# Editing an antibody Fv against a Klebsiella oxytoca winged helix protein

The target was a winged helix-turn-helix domain-containing protein from Klebsiella oxytoca.

Target sequence: MDAYNSNKDAEIYGYCIGENIEFRVCPPVLVNICTGRSIRLRPTMARLLGYFLQHARDKLISDSRIVSDVFEQYGLKCSQQRLWQAVRALKEVLSKCGFKREFIMRIRNSGFTLSDERVVTLFLRDPFDNQEG

Starting Fv, numbered sequentially along each chain: VH: EVQLVESGGGLIQPGGSLRLSCSASEFTLSDYAMTWVRQAPGKGLEWVSIIYPGGITFYADSVKGRFSISRDDSRNTLYLQMNSLRAEDTAVYYCARDLYKGKEVVLFVALDIWGQGTMVTVSS VL: QSALTQPPSASGSPGQSVTISCTGTRSDVLFLNFVSWYQQHPGKAPKLIISEVKKRPSGVPARFSGSKSGNRASLTVSGLQTEDEADYYCSSNPSPFKGIVFGTGTKVTVL

Backbone model:
Amino acid sequence: MDAYNSNKDAEIYGYCIGENIEFRVCPPVLVNICTGRSIRLRPTMARLLGYFLQHARDKLISDSRIVSDVFEQYGLKCSQQRLWQAVRALKEVLSKCGFKREFIMRIRNSGFTLSDERVVTLFLRDPFDNQEG
Amino acid sequence: EVQLVESGGGLIQPGGSLRLSCSASEFTLSDYAMTWVRQAPGKGLEWVSIIYPGGITFYADSVKGRFSISRDDSRNTLYLQMNSLRAEDTAVYYCARDLYKGKEVVLFVALDIWGQGTMVTVSS
Amino acid sequence: QSALTQPPSASGSPGQSVTISCTGTRSDVLFLNFVSWYQQHPGKAPKLIISEVKKRPSGVPARFSGSKSGNRASLTVSGLQTEDEADYYCSSNPSPFKGIVFGTGTKVTVL
């Protein structure tokens, strides 16, 4: 994947996580495809999960980048404690949806990393892009 | 002409194995999501498997663990390895191309190029 | 995801219009925004005639049109011709885990 998408020929629809979890970004919904369980996510939690998934291949997703890109850019203050609470809440929602394996892992004094769980980005074409043809 | 041609169908006993091939002409197969779709005699269309440009695959529940989709980019050919065949696998097997050209896994699929199909009969 | 439900048959005289429905569950509303339609003559491979609800590929006659409302997509063949006698299938792709879901199929007969 390019470090920067040079045009918007495709928008992210969501992500497949492992074998049975789908995260849709608009509206933000976490769905277990096997059980049919679905959980609507509040905006900040949806941004947090999306941020982790966009950076799933990074060795480190730093605390400061999460605070900046998920919280402060949207006008929210984020202490270290608030970040930890948000990640804990996200882990609880993943578990409630049926994802029981360790996914988001703490890197001491630095940030987080994701496990080697399969993460597939799902794209939605602009329905009117390349319509002829 | 842009074209897909299947081969490798035939008569096989239950429990046997068979490999289908699908040769692509005048387009690079690895730029597109490629599918296998089957149709039992007198029945409707049933999706079997898909392979995306990056090599990511998905399978219908009815074939998962028994069938394997793959491609050989140097030969511009798609394959379906079918193991542990059952009578209910009897069908015409089509390969088909998704119209979207790109490396992304795109959710919505529309199959714009189809092969002529190859018949697989699983009978004792 | 259940199969997409279509009427088993539809018929019309030459020059008339025939509309075929493709009905999903209420959870399929978004996925039917990208419904495709295929035409299949006996002994032949399916042919894509509509993608993304209403887009016609090059070479498909303008008498074929598509629409969607809620969990129902529709294919309309206006100005029905004898060569339009075929089986018609809708499809959607609700999740990569579930793959491509085809409708139950509709046999169109030209009287």
């Amino acid at each position: 994947m390019d470090a920067y998408n040079s045009n918007k020929d495709a928008e992210i629809y969501g992500y497949c996580i492992g074998e049975n979890i789908e995260f849709r970004v608009c509206p933000p919904v976490l769905v277990n495809i096997c059980t049919g369980r679905s959980i609507r996510l509040r905006p900040t939690m949806a941004r947090l999960l999306g941020y982790f998934l966009q950076h799933a291949r990074d060795k480190l997703i730093s605390d400061s980048r999460i605070v900046s890109d998920v919280f402060e850019q949207y006008g929210l203050k984020c202490s270290q404690q608030r970040l930890w609470q948000a990640v804990r809440a996200l882990k609880e929602v993943l578990s409630k949806c049926g994802f029981k394996r360790e996914f988001i892992m703490r890197i001491r004094n630095s940030g987080f990393t994701l496990s080697d769980e399969r993460v597939v980005t799902l794209f939605l074409r602009d329905p009117f892009d390349n319509q002829e043809g | 002409e842009v074209q897909l041609v299947e081969s490798g169908g035939g008569l096989i006993q239950p429990g046997g194995s068979l490999r289908l091939s699908c040769s692509a002409s005048e387009f690079t197969l690895s730029d597109y999501a490629m599918t296998w779709v089957r149709q039992a005699p007198g029945k409707g269309l049933e999706w079997v498997s898909i392979i995306y440009p990056g090599g990511i695959t998905f399978y219908a529940d009815s074939v998962k663990g028994r069938f394997s989709i793959s491609r050989d980019d140097s030969r511009n050919t798609l394959y379906l390895q079918m193991n542990s065949l059952r009578a209910e696998d009897t069908a015409v097997y089509y390969c088909a191309r998704d119209l979207y050209k790109g490396k992304e896994v795109v959710l919505f699929v529309a199959l714009d190029i189809w092969g002529q199909g190859t018949m697989v009969t699983v009978s004792s | 995801q259940s199969a997409l439900t279509q009427p088993p048959s539809a018929s019309g005289s030459p020059g008339q219009s025939v509309t075929i429905s493709c009905t999903g569950t209420r959870s399929d509303v978004l996925f039917l925004n990208f419904v495709s339609w295929y035409q299949q003559h006996p002994g032949k491979a399916p042919k894509l005639i509509i993608s993304e609800v209403k887009k016609r590929p090059s070479g498909v006659p303008a008498r074929f049109s598509g629409s969607k409302s809620g969990n129902r997509a529709s294919l309309t063949v206006s100005g029905l011709q004898t060569e339009d006698e075929a089986d018609y299938y809708c499809s959607s792709n609700p999740s990569p885990f579930k793959g491509i879901v085809f409708g139950t199929g509709t046999k169109v007969t030209v009287l």

All structures and effects on binding here are a model's predictions, and none was measured.

## VH F58W

VH F58, in CDR-H2, only grazed target R118. Swapping it for tryptophan was predicted to be neutral, so the starting design remained the parent. The larger ring reached target C16 and V120. Elsewhere, VH D98 gained a salt bridge to target R125, while VL K54 lost touch with target F128. There seemed to be room for extra bulk here, but no net reward.

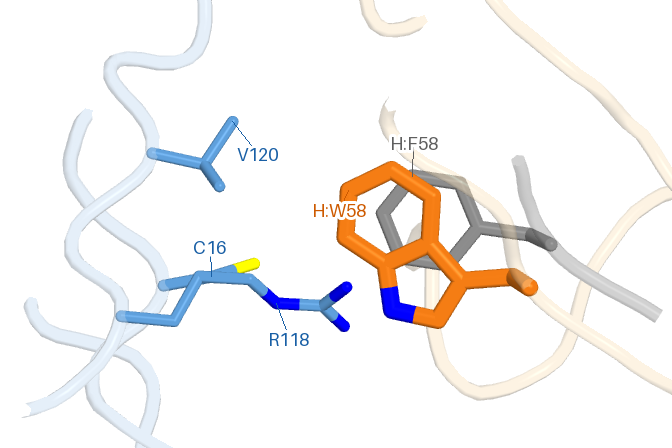
VH F58W with target C16, R118 and V120, showing the old side chain in gray, the new one in orange and the target's residues in blue. Only one of the repeated predictions is pictured each time, with dashes for its possible hydrogen bonds; the text goes by what most predictions agree on, which may be fewer bonds.

## VH Y100H

In CDR-H3, VH Y100 lay against target R125. The histidine version ranked higher and became the parent. H100 had no steady target contact in this model, and VL K54 again left target F128. Lost contacts hardly explain a gain, though a smaller ring may have let the loop settle more comfortably.

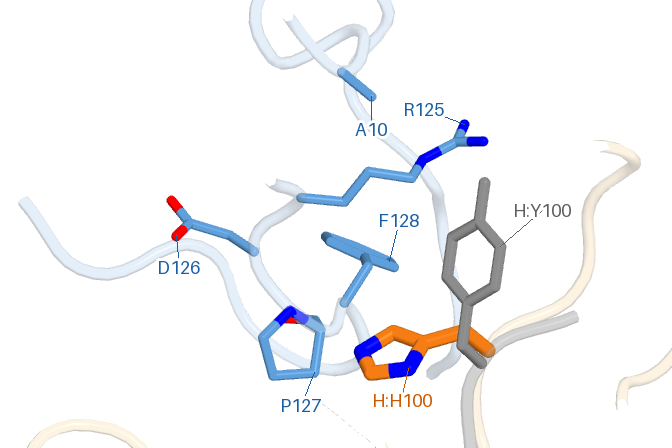
VH Y100H with target R125, D126, P127 and F128.

## VH L29I + VH D31S

Neither of these CDR-H1 residues touched the target consistently. Together, the swaps were predicted to be beneficial, and both were carried forward. I29 and S31 made no lasting contact either. Any effect was presumably indirect, through loop shape or the removal of a negative charge, and neither swap can be credited alone.

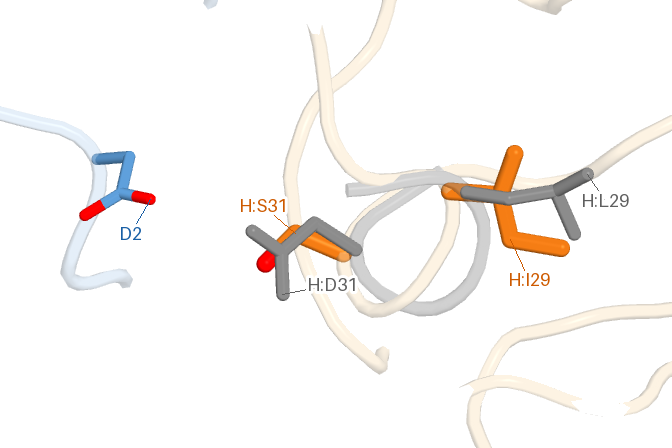
VH L29I + VH D31S with target D2, the old binder laid onto the new pose.

## VH L99V + VH K101F

In CDR-H3, VH L99 brushed target N130, while VH K101 made a backbone hydrogen bond to N130 and rested against target E132. The modelled interaction got weaker, and the pair was dropped. V99 packed against target P127 and F128, and F101 made backbone hydrogen bonds to target R125 and N130. Losing a positive charge beside acidic E132 may have outweighed these contacts, but the valine could also have been responsible.

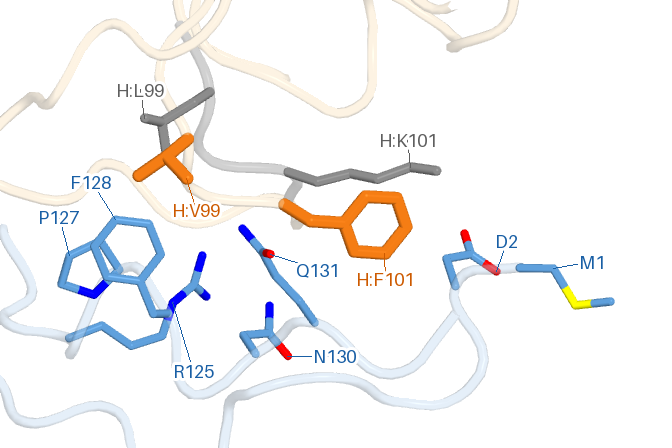
VH L99V + VH K101F with target R125, P127, F128, N130 and Q131.

## VL F97T

VL F97, in CDR-L3, spread its ring across target C16, G18, E19, N20, I21 and I33. With threonine there, the design was far less likely to bind, by the model, and the parent stayed. T97 reached only C16 and I33, and a new salt bridge between VL E52 and target R125 did not compensate. A short, polar side chain probably could not cover the surface that the ring had buried.

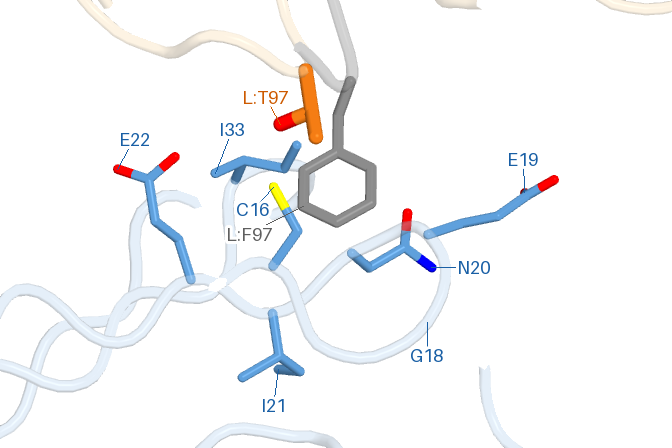
VL F97T with target C16, G18, E19, N20, I21 and I33.

## VL L30G

VL L30, in CDR-L1, had touched target Y13 in the starting design but had no steady partner in the current parent. Removing its side chain was predicted to be helpful, and this design became the parent.

G30 made no contact itself, but the interface changed elsewhere. VH L107 and F108 gained hydrogen bonds from their backbone to that of target L124, and VL L32 packed against the same residue. Glycine's small size or flexibility may have let this stretch of the target lie closer along CDR-H3.

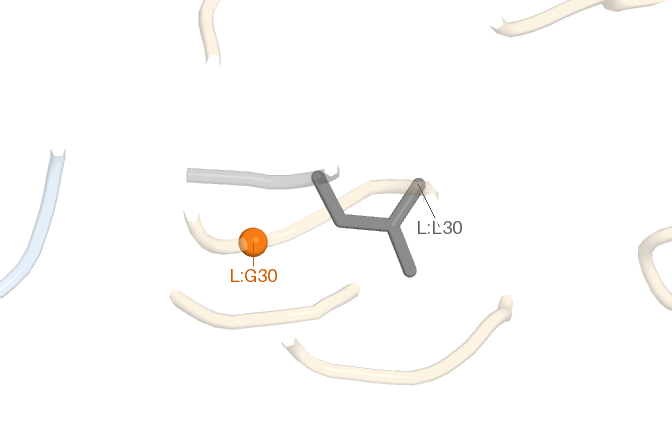
VL L30G, with the old binder laid onto the new pose and no target residue near enough to draw.

## VH F108Y

VH F108, in CDR-H3, held target L124 through a backbone hydrogen bond. Adding a hydroxyl to its ring was predicted to be harmless but no improvement, so it was not kept. Y108 preserved the bond and also touched target R125, while VH K101, K103 and E104 gained backbone hydrogen bonds around target D126 and D129. Either ring apparently supported the main-chain pairing.

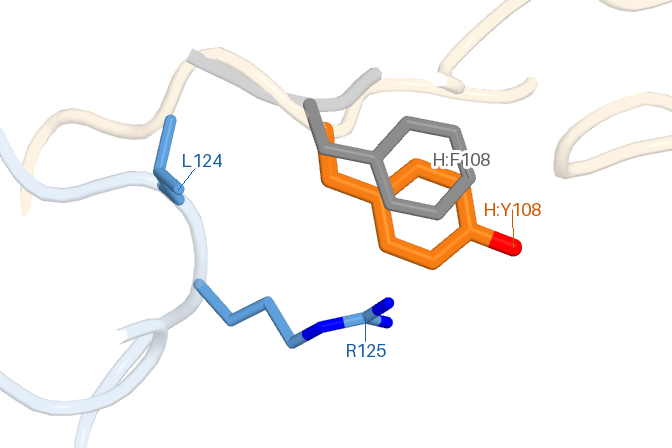
VH F108Y with target L124 and R125.

## VH L107W

The neighbouring VH L107 paired its backbone with target F123 and L124 and also packed against L124. Tryptophan ranked far lower and was discarded. W107 reached target Y13 and kept the F123 bond, but both it and VH F108 lost their bonds to L124. VL F34 also left target R125. The bulky indole probably pushed apart backbones that leucine had allowed to meet.

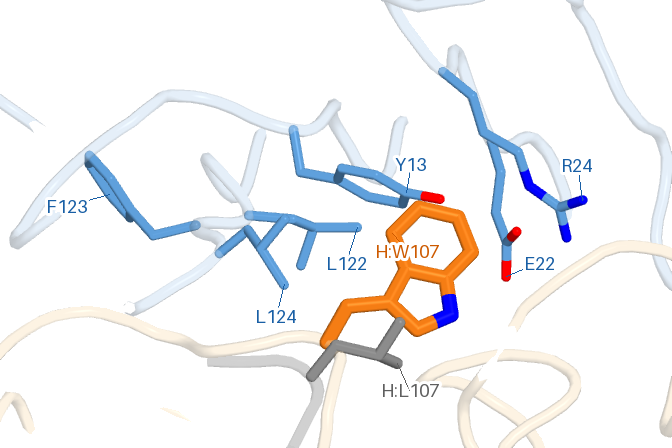
VH L107W with target Y13, F123 and L124.

## VL F97T on the parent carrying VL G30

In this parent, VL F97 still covered target C16, G18 through I21, and I33. The threonine swap was again predicted to be strongly deleterious and was left behind. The pose shifted, T97 touched only I33, and VH L107 lost its hold on target L124. The added backbone pairing evidently could not stand in for the ring, which may have helped position the whole Fv.

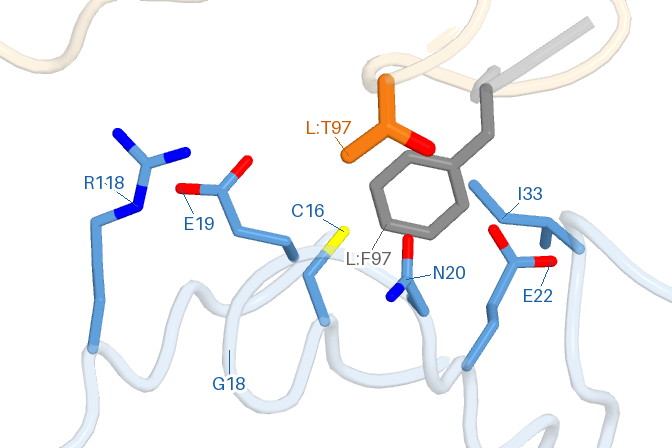
VL F97T with target C16, G18, E19, N20 and I33.

## VH V106T + VL F97R

VH V106, in CDR-H3, leaned on target R125, and VL F97 occupied its patch around target C16 and I33. The double swap ranked far below the parent, which was retained. The model could not place the binder with confidence, so no new contacts could be read. Both swaps made a nonpolar side chain polar or charged. The F97T results make loss of the ring a likely contributor, but V106T was never tested alone.

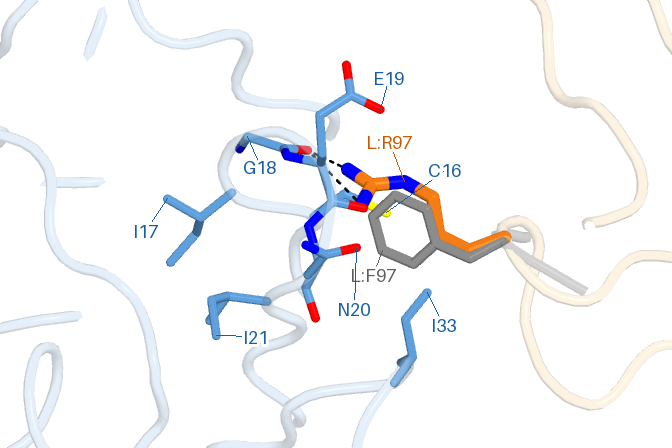
VL F97R with target C16, G18, E19, N20, I21 and I33.

## VL G30H

VL G30 had no stable contact with the target. Histidine made binding less likely, by the model, so glycine stayed. H30 found no partner either, yet the pose moved. VH V105 gained packing on target L122 and VH F108 on L124, but the backbone bonds from VH L107 and F108 to L124 disappeared. Since both leucine and histidine trailed glycine, this position seemed to favor minimal bulk or a flexible backbone.

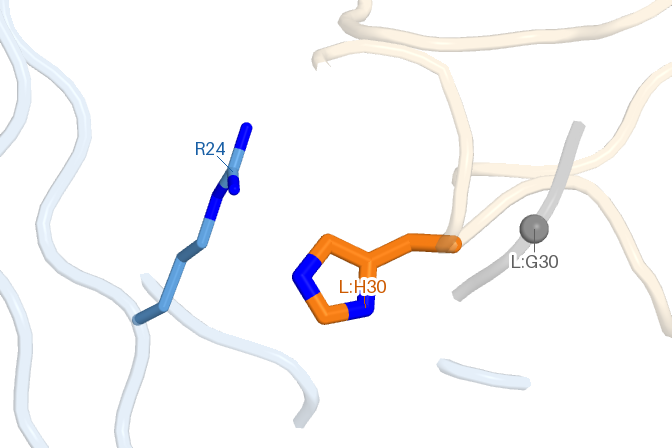
VL G30H with target R24, the old binder laid onto the new pose.

## VH G102A

VH G102, in CDR-H3, made only glancing contact with target D126. Adding a methyl group weakened the modelled interaction sharply, and the swap was rejected. A102 packed against D126, and VH K103 gained a backbone hydrogen bond to it, but VH L107 and F108 came unpaired from target L124. Glycine can adopt backbone angles that are costly for other residues, and the loop may have needed such a bend here.

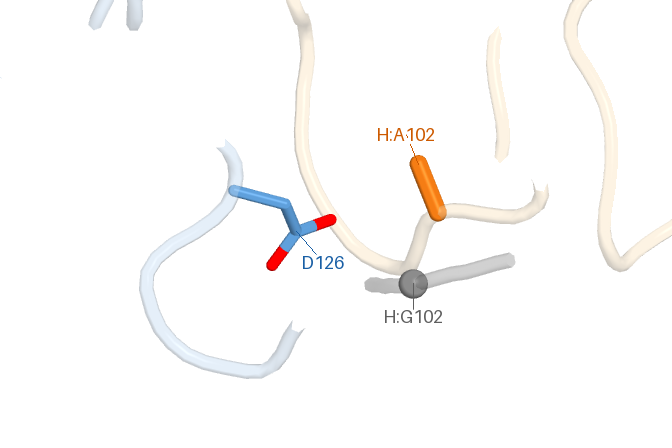
VH G102A with target D126.

## VH I56E + VH K101R

VH I56, in CDR-H2, sat against target V120, while VH K101 lightly touched target D126 and N130. The combination was predicted to be neutral, leaving the parent unchanged. E56 kept the V120 contact and formed a salt bridge with target R118, and R101 formed one with target E132. Exposed salt bridges often gain little over contact with water, which may explain the tie, although opposing effects of the two swaps could not be excluded.

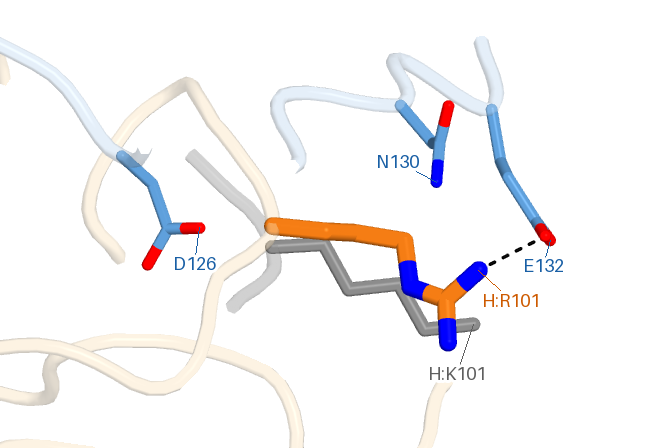
VH K101R with target D126, N130 and E132.

## VH V105I

VH V105, in CDR-H3, packed against target V120 and paired its backbone with target F123. Isoleucine, only one carbon larger, was predicted to be very harmful and was not adopted. I105 kept both interactions, but VH E104 left target P127, and VH L107 and F108 lost their backbone bonds to L124. The fit was probably snug enough that a little extra volume displaced the neighbouring residues.

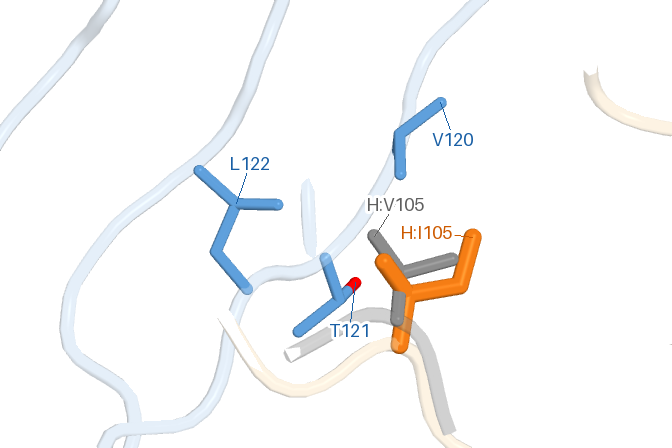
VH V105I with target V120, T121 and L122.

## VH G102A + VL P94T

VH G102 lay just within reach of target D126, and VL P94, in CDR-L3, skimmed target R24. This design was much less likely to bind, by the model, and neither swap was kept. No reliable pose emerged. G102A had already ranked far lower alone and could account for the drop, so the effect of replacing the rigid proline remained unknown.

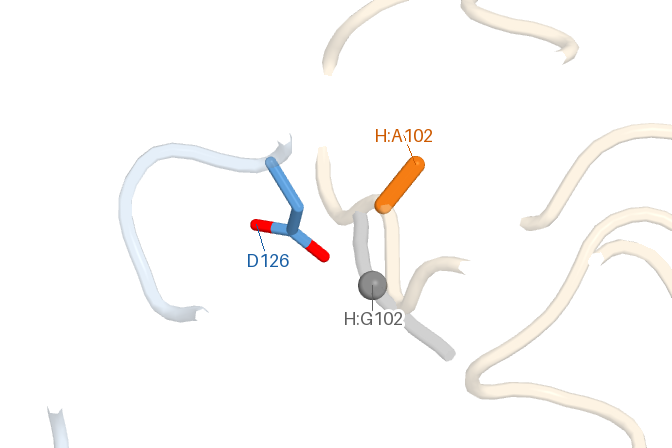
VH G102A with target D126.

## VH G102N

Here VH G102, at the edge of target D126, became asparagine. The design ranked much lower, and the parent stood. N102 made no steady contact, the pose shifted, and VH L107 lost its backbone bond to target L124. Asparagine tolerates some of glycine's unusual backbone angles, so its poor showing alongside alanine suggested that space, as well as flexibility, mattered here.

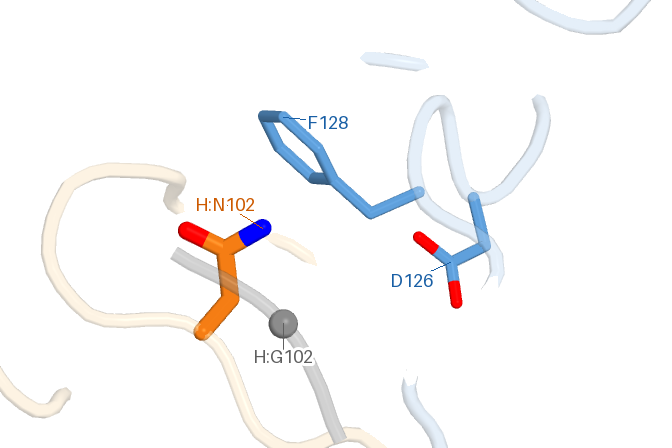
VH G102N with target D126 and F128.

## The final design

The best design carried VH L29I + VH D31S + VH Y100H + VL L30G. It ranked far above the start, with a confidently predicted interface. Of the changed residues, only VH H100 touched the target in the final model, at Q131, so the gains appeared largely indirect.

Final sequence: VH: EVQLVESGGGLIQPGGSLRLSCSASEFTISSYAMTWVRQAPGKGLEWVSIIYPGGITFYADSVKGRFSISRDDSRNTLYLQMNSLRAEDTAVYYCARDLHKGKEVVLFVALDIWGQGTMVTVSS VL: QSALTQPPSASGSPGQSVTISCTGTRSDVGFLNFVSWYQQHPGKAPKLIISEVKKRPSGVPARFSGSKSGNRASLTVSGLQTEDEADYYCSSNPSPFKGIVFGTGTKVTVL

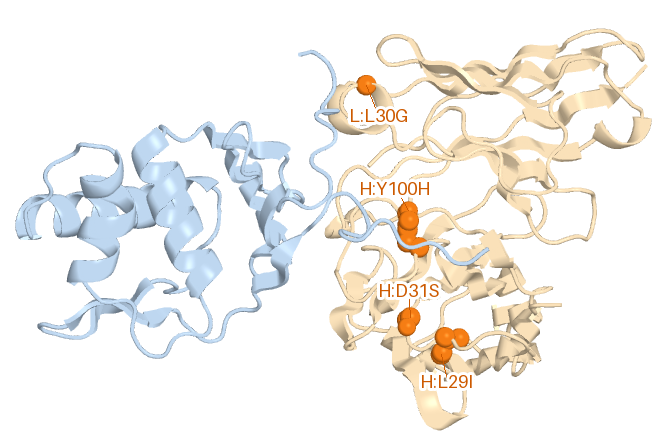
The final complex, with the target in pale blue, the binder in pale orange and side chains that differ from the start as orange spheres.

## What this target wants from a binder

The predictions favored a CDR-H3 that paired its backbone with target F123 and L124 through VH V105, L107 and F108. After VL L30G, every lower-ranked design with a readable pose lost some of the L124 pairing. Valine at VH 105 and leucine at VH 107 beat larger replacements, while VH 108 accepted phenylalanine or tyrosine. Glycine was preferred at VH 102 and VL 30, and histidine over tyrosine at VH 100.

The other anchor was the aromatic ring of VL F97, covering target C16, G18 through I21, and I33. Nearby, VL P96 packed on target C16 and L122, and VL S95 hydrogen-bonded to target E22. Target R125 was met by VH V106, VL F34 and a salt bridge from VL E52.

CDR-H2 appeared more tolerant, but designs with a larger ring there or added salt bridges brought no predicted gain. The models argued most strongly against trading VL F97 for a polar residue, giving VH 102 a side chain, or crowding the backbone pairing at VH 105 and 107.